A tryptophan on one of the target's helices sits in the middle of this binding site, with further helices, loops and a short strand around it. The target is an alkylmercury lyase family protein from Actinomycetota, possibly a single domain of it, and the binder is an 81-residue minibinder. Every structure and every verdict on binding here comes from computation, not measurement.

Target sequence: MDEHDLQLRRALLEAFAAGAPLPEADYRSLAAQHVVALDDDGRVLMAHPFANHTAGARVDCGGRTWWGNCAWDAFGIVAALGLQDATITAQGVTLPRDGDAVFGVLVPASHWWDDIAFT

Starting binder: RRFDAIPTVIRLGRLRPEPGESETVTVRVDPNIEITVTVFRDPDDGEIYVFKRFRIFRPEAGYFPEAYYTDDGDLEITVFR

Co-folded model of the target and the binder:
């Protein structure tokens, strides 16, 4: 990853972290390196651990909300931002936070076939 | 500062349990984060199920991992910062 890609990735992830508008840029190089997923229009759909959609898992901490593509990515958000006392909610599951967190994620292979290009 | 590191890839290879069996790999990606991946092969249809566990011992701004199968069928962990 060259210096331009490193700066763009950092700007993108800082925008997700702040809840700010995502930078207008060409993300194709980052997508080729599997650090960003793009939709059909070339817009950022995901930049691990964040998602630009609300269909996955949500992280709540300190009055702020972030979204990951799944519960695994939500734990990634907690780690990336060093969140204390975060709440992770995925359809039907809310996990305890006491300064340390343990989470098991079950992803059947048949389910993964639908997402093989990203997962 | 955060988000400034080049991603590191850890290749775990193909985990190929016999039908009805599982294989487990545990990786410590930093002092605060441990990942466990278990691969189970269903004895009835031969399908692969992947179970991931993410442990955070002490939350702080640091590394965050991702695990997925490659197009070649290898299991990889990518460690981001």
């Amino acid at each position: 990853m060259d210096e331009h890609d490193l700066q763009l990735r950092r700007a993108l992830l800082e925008a997700f972290a702040a809840g700010a508008p995502l930078p207008e840029a060409d993300y194709r190089s980052l997508a080729a390196q599997h650090v960003v997923a793009l939709d059909d229009d070339g817009r950022v759909l995901m930049a691990h651990p964040f998602a630009n959609h609300t269909a996955g898992a949500r992280v709540d901490c300190g009055g702020r909300t972030w979204w990951g593509n799944c519960a695994w990515d939500a734990f990634g958000i907690v780690a990336a931002l060093g969140l204390q006392d975060a709440t992770i909610t995925a359809q039907g599951v809310t996990l305890p936070r006491d300064g340390d967190a343990v989470f098991g994620v079950l992803v059947p292979a048949s389910h993964w076939w639908d997402d093989i290009a990203f997962t | 500062r955060r988000f400034d590191a080049i991603p590191t890839v850890i290749r775990l290879g193909r985990l190929r349990p016999e039908p009805g069996e599982s294989e487990t790999v545990t990786v410590r990606v930093d002092p605060n984060i441990e990942i466990t991946v278990t691969v189970f092969r269903d004895p009835d249809d031969g399908e692969i199920y992947v179970f991931k566990r993410f442990r955070i011992f002490r939350p702080e701004a640091g590394y965050f991992p991702e695990a997925y199968y490659t197009d070649d069928g290898d299991l990889e962990i990518t460690v981001f910062r």

That tryptophan is the target's W72. Each round alters the reference, meaning the best design so far, and is compared with it.

The binder's P65, in its fifth strand, rests against target W72 and hydrogen-bonds through the backbone to W72 and H48. Is the variant with P to M at position 65 predicted to bind more strongly? No, more weakly. Methionine keeps the backbone bonds but not the packing, and binder E66 loses its hydrogen bond to W72. Proline's rigid ring may hold this stretch in place.

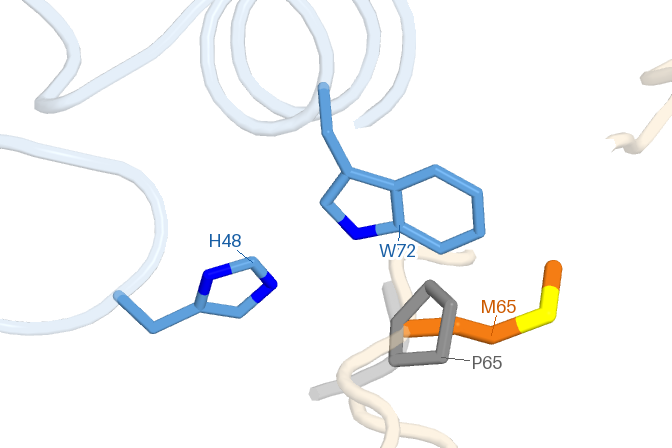
P to M at position 65 beside target H48 and W72, with the old side chain gray, the new one orange and target residues blue. The close-ups each come from a single predicted structure, whose polar contacts are dashed; the description keeps to bonds found in a majority of the models.

In the binder's opening loop, R2 lies against the target's helical E14 and forms a salt bridge with it. Does R to A at position 2 make a better or a worse binder? A far worse one, by prediction, with no reliable placement on the target. Alanine has neither charge nor reach, suggesting that the salt bridge anchors this loop.

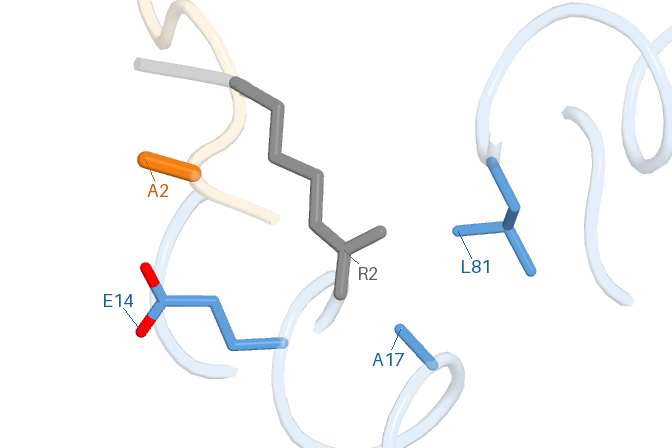
R to A at position 2, with target E14, A17 and L81.

Binder Y49, in the fourth strand, leans on target P108, while A67, in the fifth, grazes target W72 and W112. Are Y to R at position 49 and A to E at position 67 together likely to strengthen binding? No, they probably weaken it, and the modelled complex is uncertain. Both put charges beside nonpolar rings, so either could be responsible.

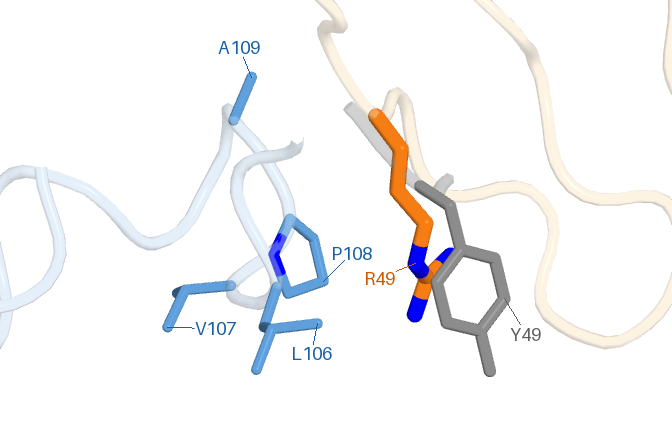
Y to R at position 49, with target L106, V107, P108 and A109.

The binder's loop residue D71 has no lasting target contact, and F80, in the sixth strand, meets target V35 and H48. Is binding lost with D to R at position 71 and F to Y at position 80? No, it is predicted to improve, and both changes enter the reference. Y80 keeps the same partners, R71 lies against target W113, and binder Y69 gains contacts with W112 and W113. Arginine suits an aromatic face, but neither change is tested alone.

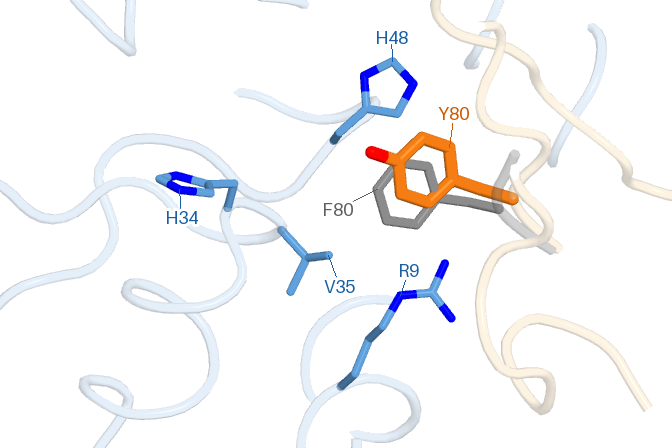
F to Y at position 80, with target R9, H34, V35 and H48.

Binder F54, in the fourth strand, covers target W72, F75, G76 and A79, a nonpolar helical surface. Is F to I at position 54 predicted to improve on the reference? No, it is a step backward. Isoleucine retains only W72 and F75, and binder R2 loses a backbone hydrogen bond to target R10. A side chain branched so near the backbone may fit poorly here.

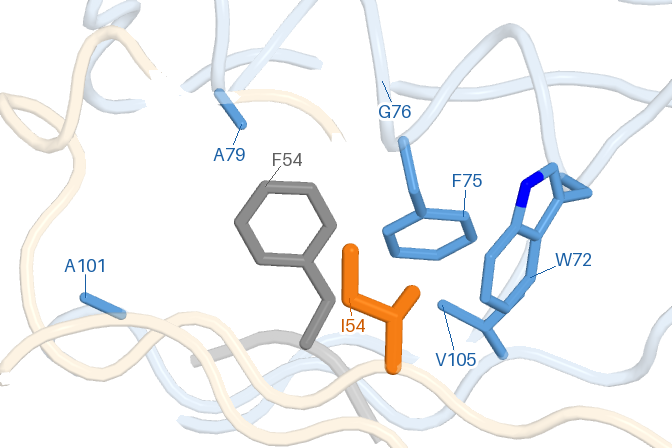
F to I at position 54, with target W72, F75, G76, A79, A101 and V105.

The binder's loop residue A5 brushes target L6 and R9. Its strand residue K52 lies along target W72 and pairs backbones with F103. Do A to V at position 5 and K to Y at position 52 give a stronger binder? No, the prediction is far weaker, with no dependable bound arrangement. A tyrosine ring might crowd W72 and disturb the strand pairing, although the valine cannot be cleared.

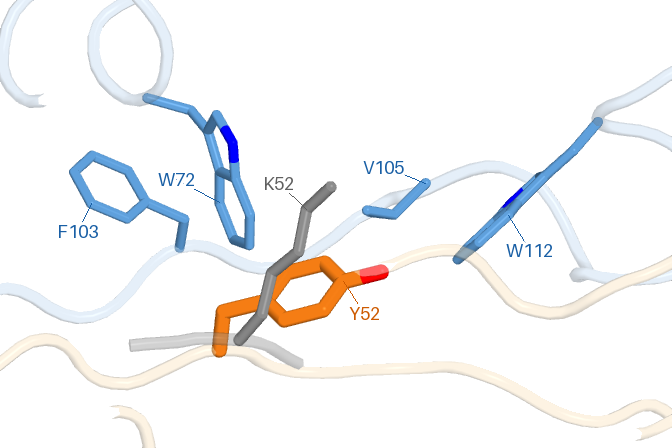
K to Y at position 52, with target W72, F103, V105 and W112.

Binder F54 still covers the W72 helix, and the terminal R81 makes a backbone hydrogen bond to target R9. Do F to L at position 54 and R to L at position 81 help or hurt? They hurt predicted binding greatly, leaving the binder's placement in doubt. Leucine may fit the helix badly, or the terminus may need a polar residue; the pair cannot be separated.

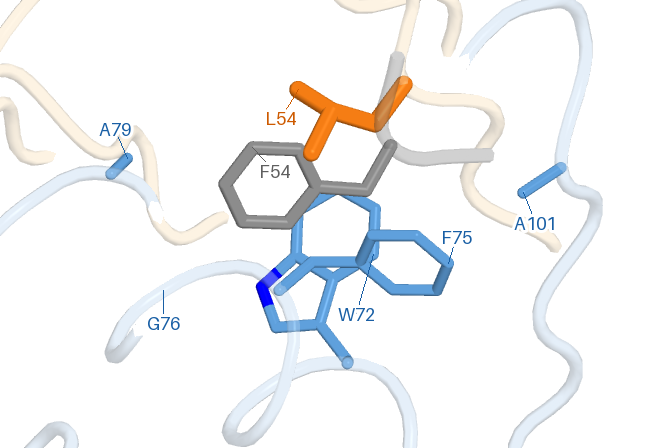
F to L at position 54, with target W72, F75, G76, A79 and A101.

Is F to M at position 54, replacing the binder's ring against target W72, F75, G76 and A79, likely to strengthen binding? Yes, likely, and M54 joins the reference. Methionine touches W72 and F75, just as isoleucine does, so those contacts cannot explain the difference. Its flexible, unbranched chain may let the neighboring loop settle: binder A61 now meets target L81, and binder G62 bonds to the backbone of target A80.

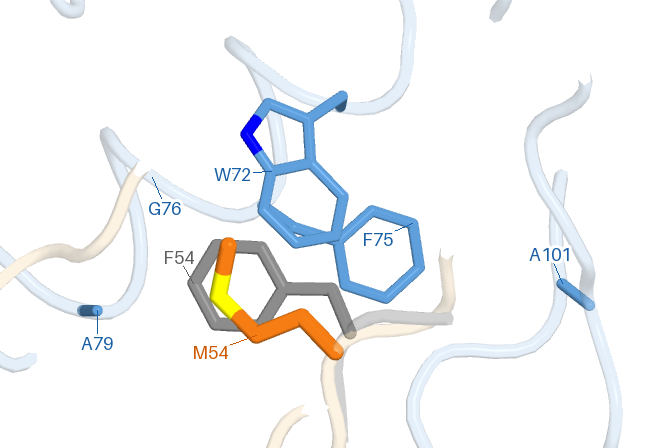
F to M at position 54, with target W72, F75, G76, A79 and A101.

Binder I6, in the opening loop, touches target L6. Is binding lost with I to P at position 6? No, it is predicted to hold about level, and the reference stays. Proline keeps the contact, so a smaller nonpolar residue seems sufficient. New contacts elsewhere, including binder P7 with target V35, bring no clear benefit.

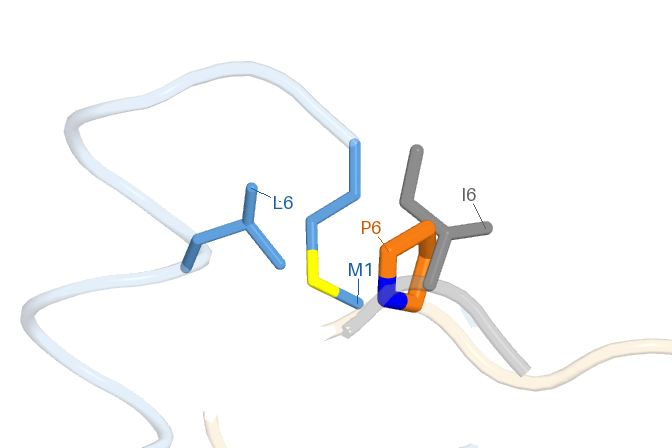
I to P at position 6, with target M1 and L6.

Binder R2 remains paired with target E14. Is R to L at position 2 predicted to be an improvement? No, it is a large step backward. Leucine only skims target R10, A80 and L81, and binder F3 loses touch with E14. Alongside the alanine result, this suggests that nonpolar bulk cannot replace a long, positive side chain.

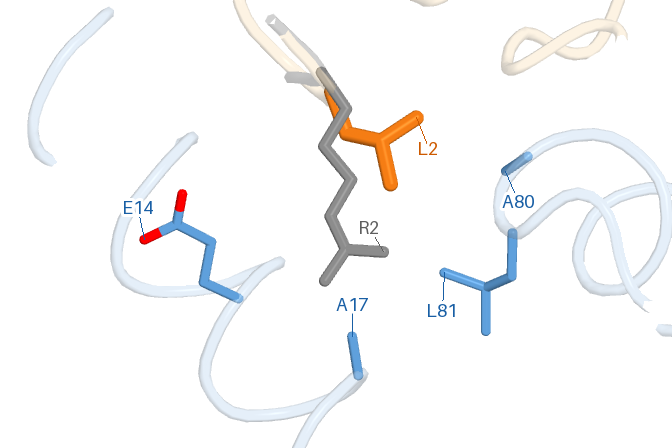
R to L at position 2, with target E14, A17, A80 and L81.

Binder F51, in the fourth strand, sits against G104 in the target's strand. Does F to R at position 51 give a stronger binder? No, the computed binding is about the same, and the change is not kept. Arginine makes only glancing contact with target F103 and G104, so the ring probably contributes little.

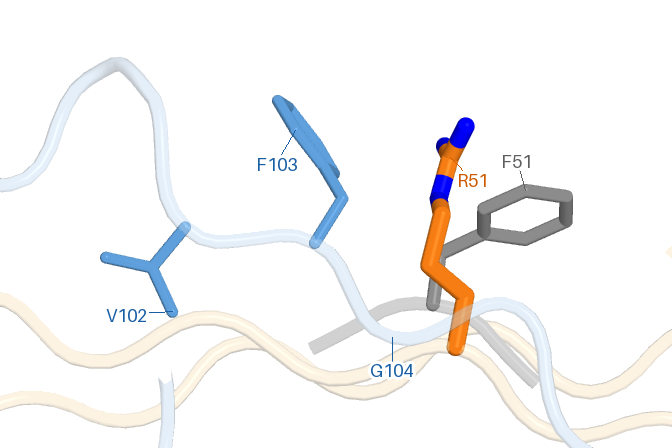
F to R at position 51, with target V102, F103 and G104.

Binder E66, in the fifth strand, touches and hydrogen-bonds to target W72, close to the similarly charged D73. Does E to Y at position 66 make the binder better or worse? Worse, in the prediction. Tyrosine meets target H48 instead, and binder Y80 loses its own contact there. Glutamate's bond to W72 may be worth more than relief from the charge repulsion.

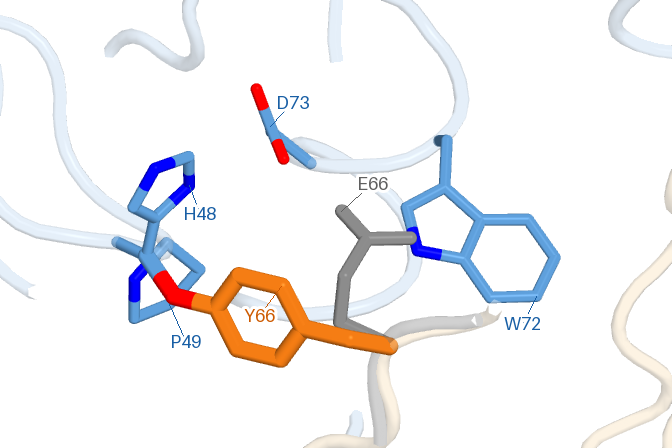
E to Y at position 66, with target H48, P49, W72 and D73.

The binder's loop residue F3 spreads across R10, L13 and E14 on a target helix. Is F to L at position 3 likely to strengthen binding? No, it is expected to weaken it sharply. Leucine reaches only L13. The broad ring appears necessary to cover both that residue and the nonpolar stems of its charged neighbors.

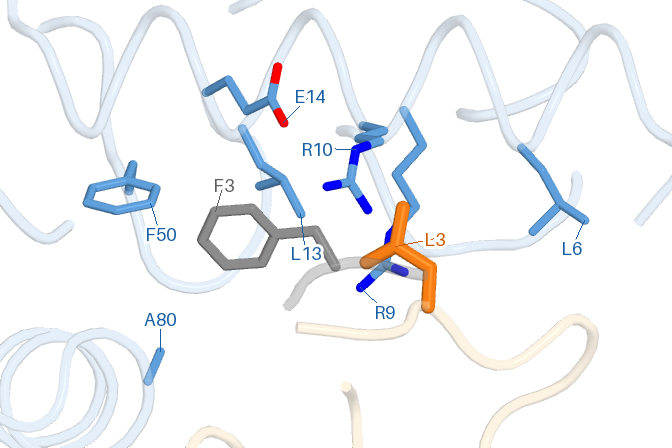
F to L at position 3, with target L6, R9, R10, L13, E14, F50 and A80.

Binder M54 contacts target W72 and F75, and E66 hydrogen-bonds to W72. Is binding lost with M to F at position 54 and E to F at position 66? Yes, predicted binding falls steeply. F54 keeps methionine's partners, while F66 leaves W72 for target H48 and T119. Both changes may contribute, since phenylalanine already trails methionine at 54 and another aromatic fares poorly at 66.

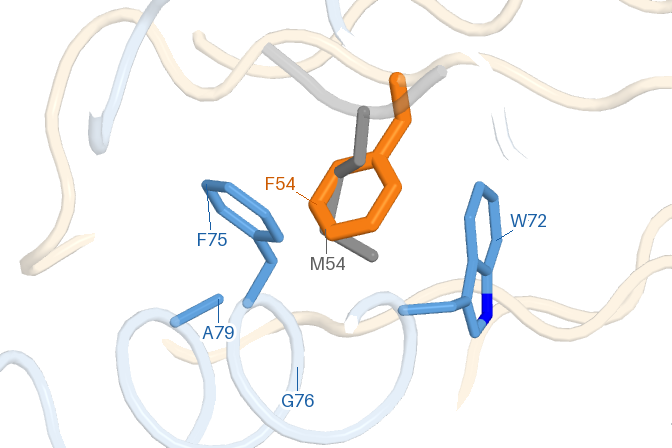
M to F at position 54, with target W72, F75, G76 and A79.

Binder A67, in the fifth strand, only just reaches target W72 and W112. Is A to V at position 67 predicted to improve on the reference? Yes, and it is carried forward. Valine sits firmly against W72, plausibly filling a small nonpolar gap. The gain comes even though binder A61 loses its packing with target L81.

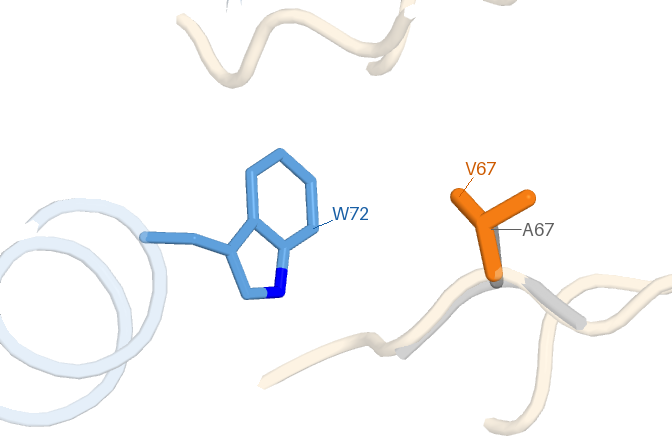
A to V at position 67, with target W72.

Binder A5, in the opening loop, has only faint contact with target L6 and R9. Is the variant with A to E at position 5 a stronger binder? No, it is predicted to bind about as well, and alanine stays. Glutamate remains just as peripheral and forms no salt bridge with R9, which probably explains the small effect.

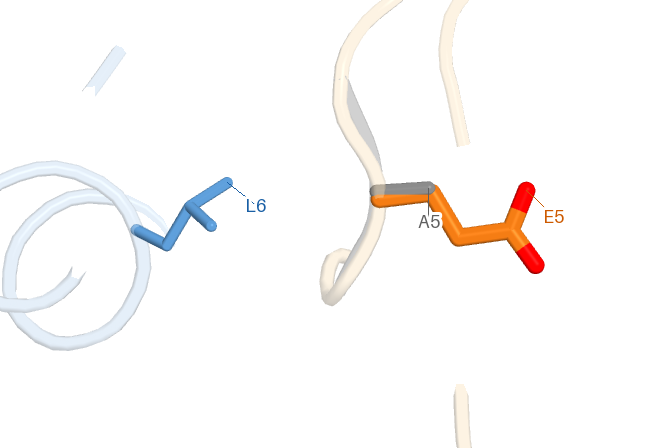
A to E at position 5, with target L6.

The binder's loop residue A61 hovers at the edge of target A79, A80, L81 and G82. Does A to P at position 61 make a better or a worse binder? Neither; the prediction is comparable and the reference stands. Proline packs against L81 and G82, but contact at this rim seems to add little.

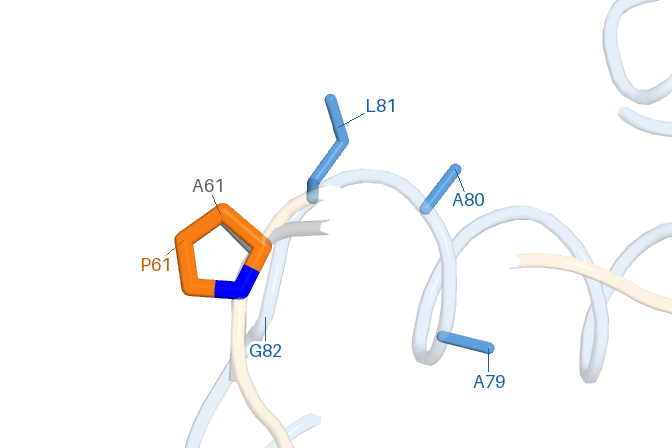
A to P at position 61, with target A79, A80, L81 and G82.

The best design overall carries F to M at position 54, A to V at position 67, D to R at position 71 and F to Y at position 80. Its modelled interface is confident, and its predicted binding is far better than the starting binder's.

Final binder: RRFDAIPTVIRLGRLRPEPGESETVTVRVDPNIEITVTVFRDPDDGEIYVFKRMRIFRPEAGYFPEVYYTRDGDLEITVYR

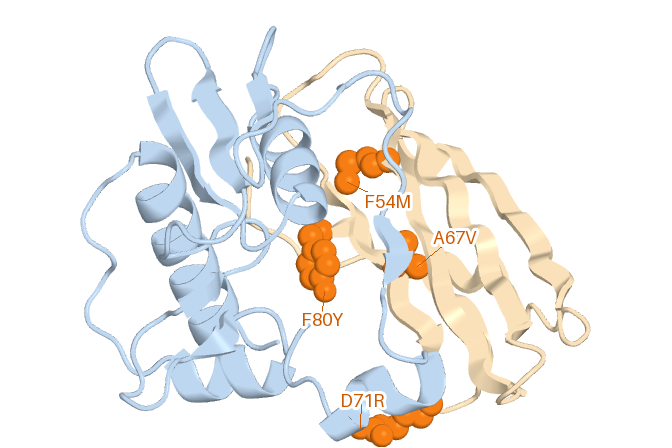
The whole final complex, with the target pale blue, the binder pale orange and side chains that differ from the start as orange spheres.

Against this target, the predictions favor a binder that surrounds W72 with an unbranched methionine at 54, a compact valine at 67, proline at 65 and a hydrogen-bonding glutamate at 66. They also favor arginine at binder position 2 for the salt bridge to target E14, and phenylalanine at 3 across the same helix. The binder's fourth strand pairs backbones with target F103, V105 and A109, while R71, toward target W113, and Y80, against V35 and H48, are supported only as a pair. Binder positions 5, 6, 51 and 61 tolerate the alternatives tried. The predictions argue against nonpolar residues at 2, leucine at 3, isoleucine at 54 and aromatics at 66, and more tentatively against charges at 49 and 67, tyrosine at 52 and leucine at 54 or 81, each tested only alongside another change.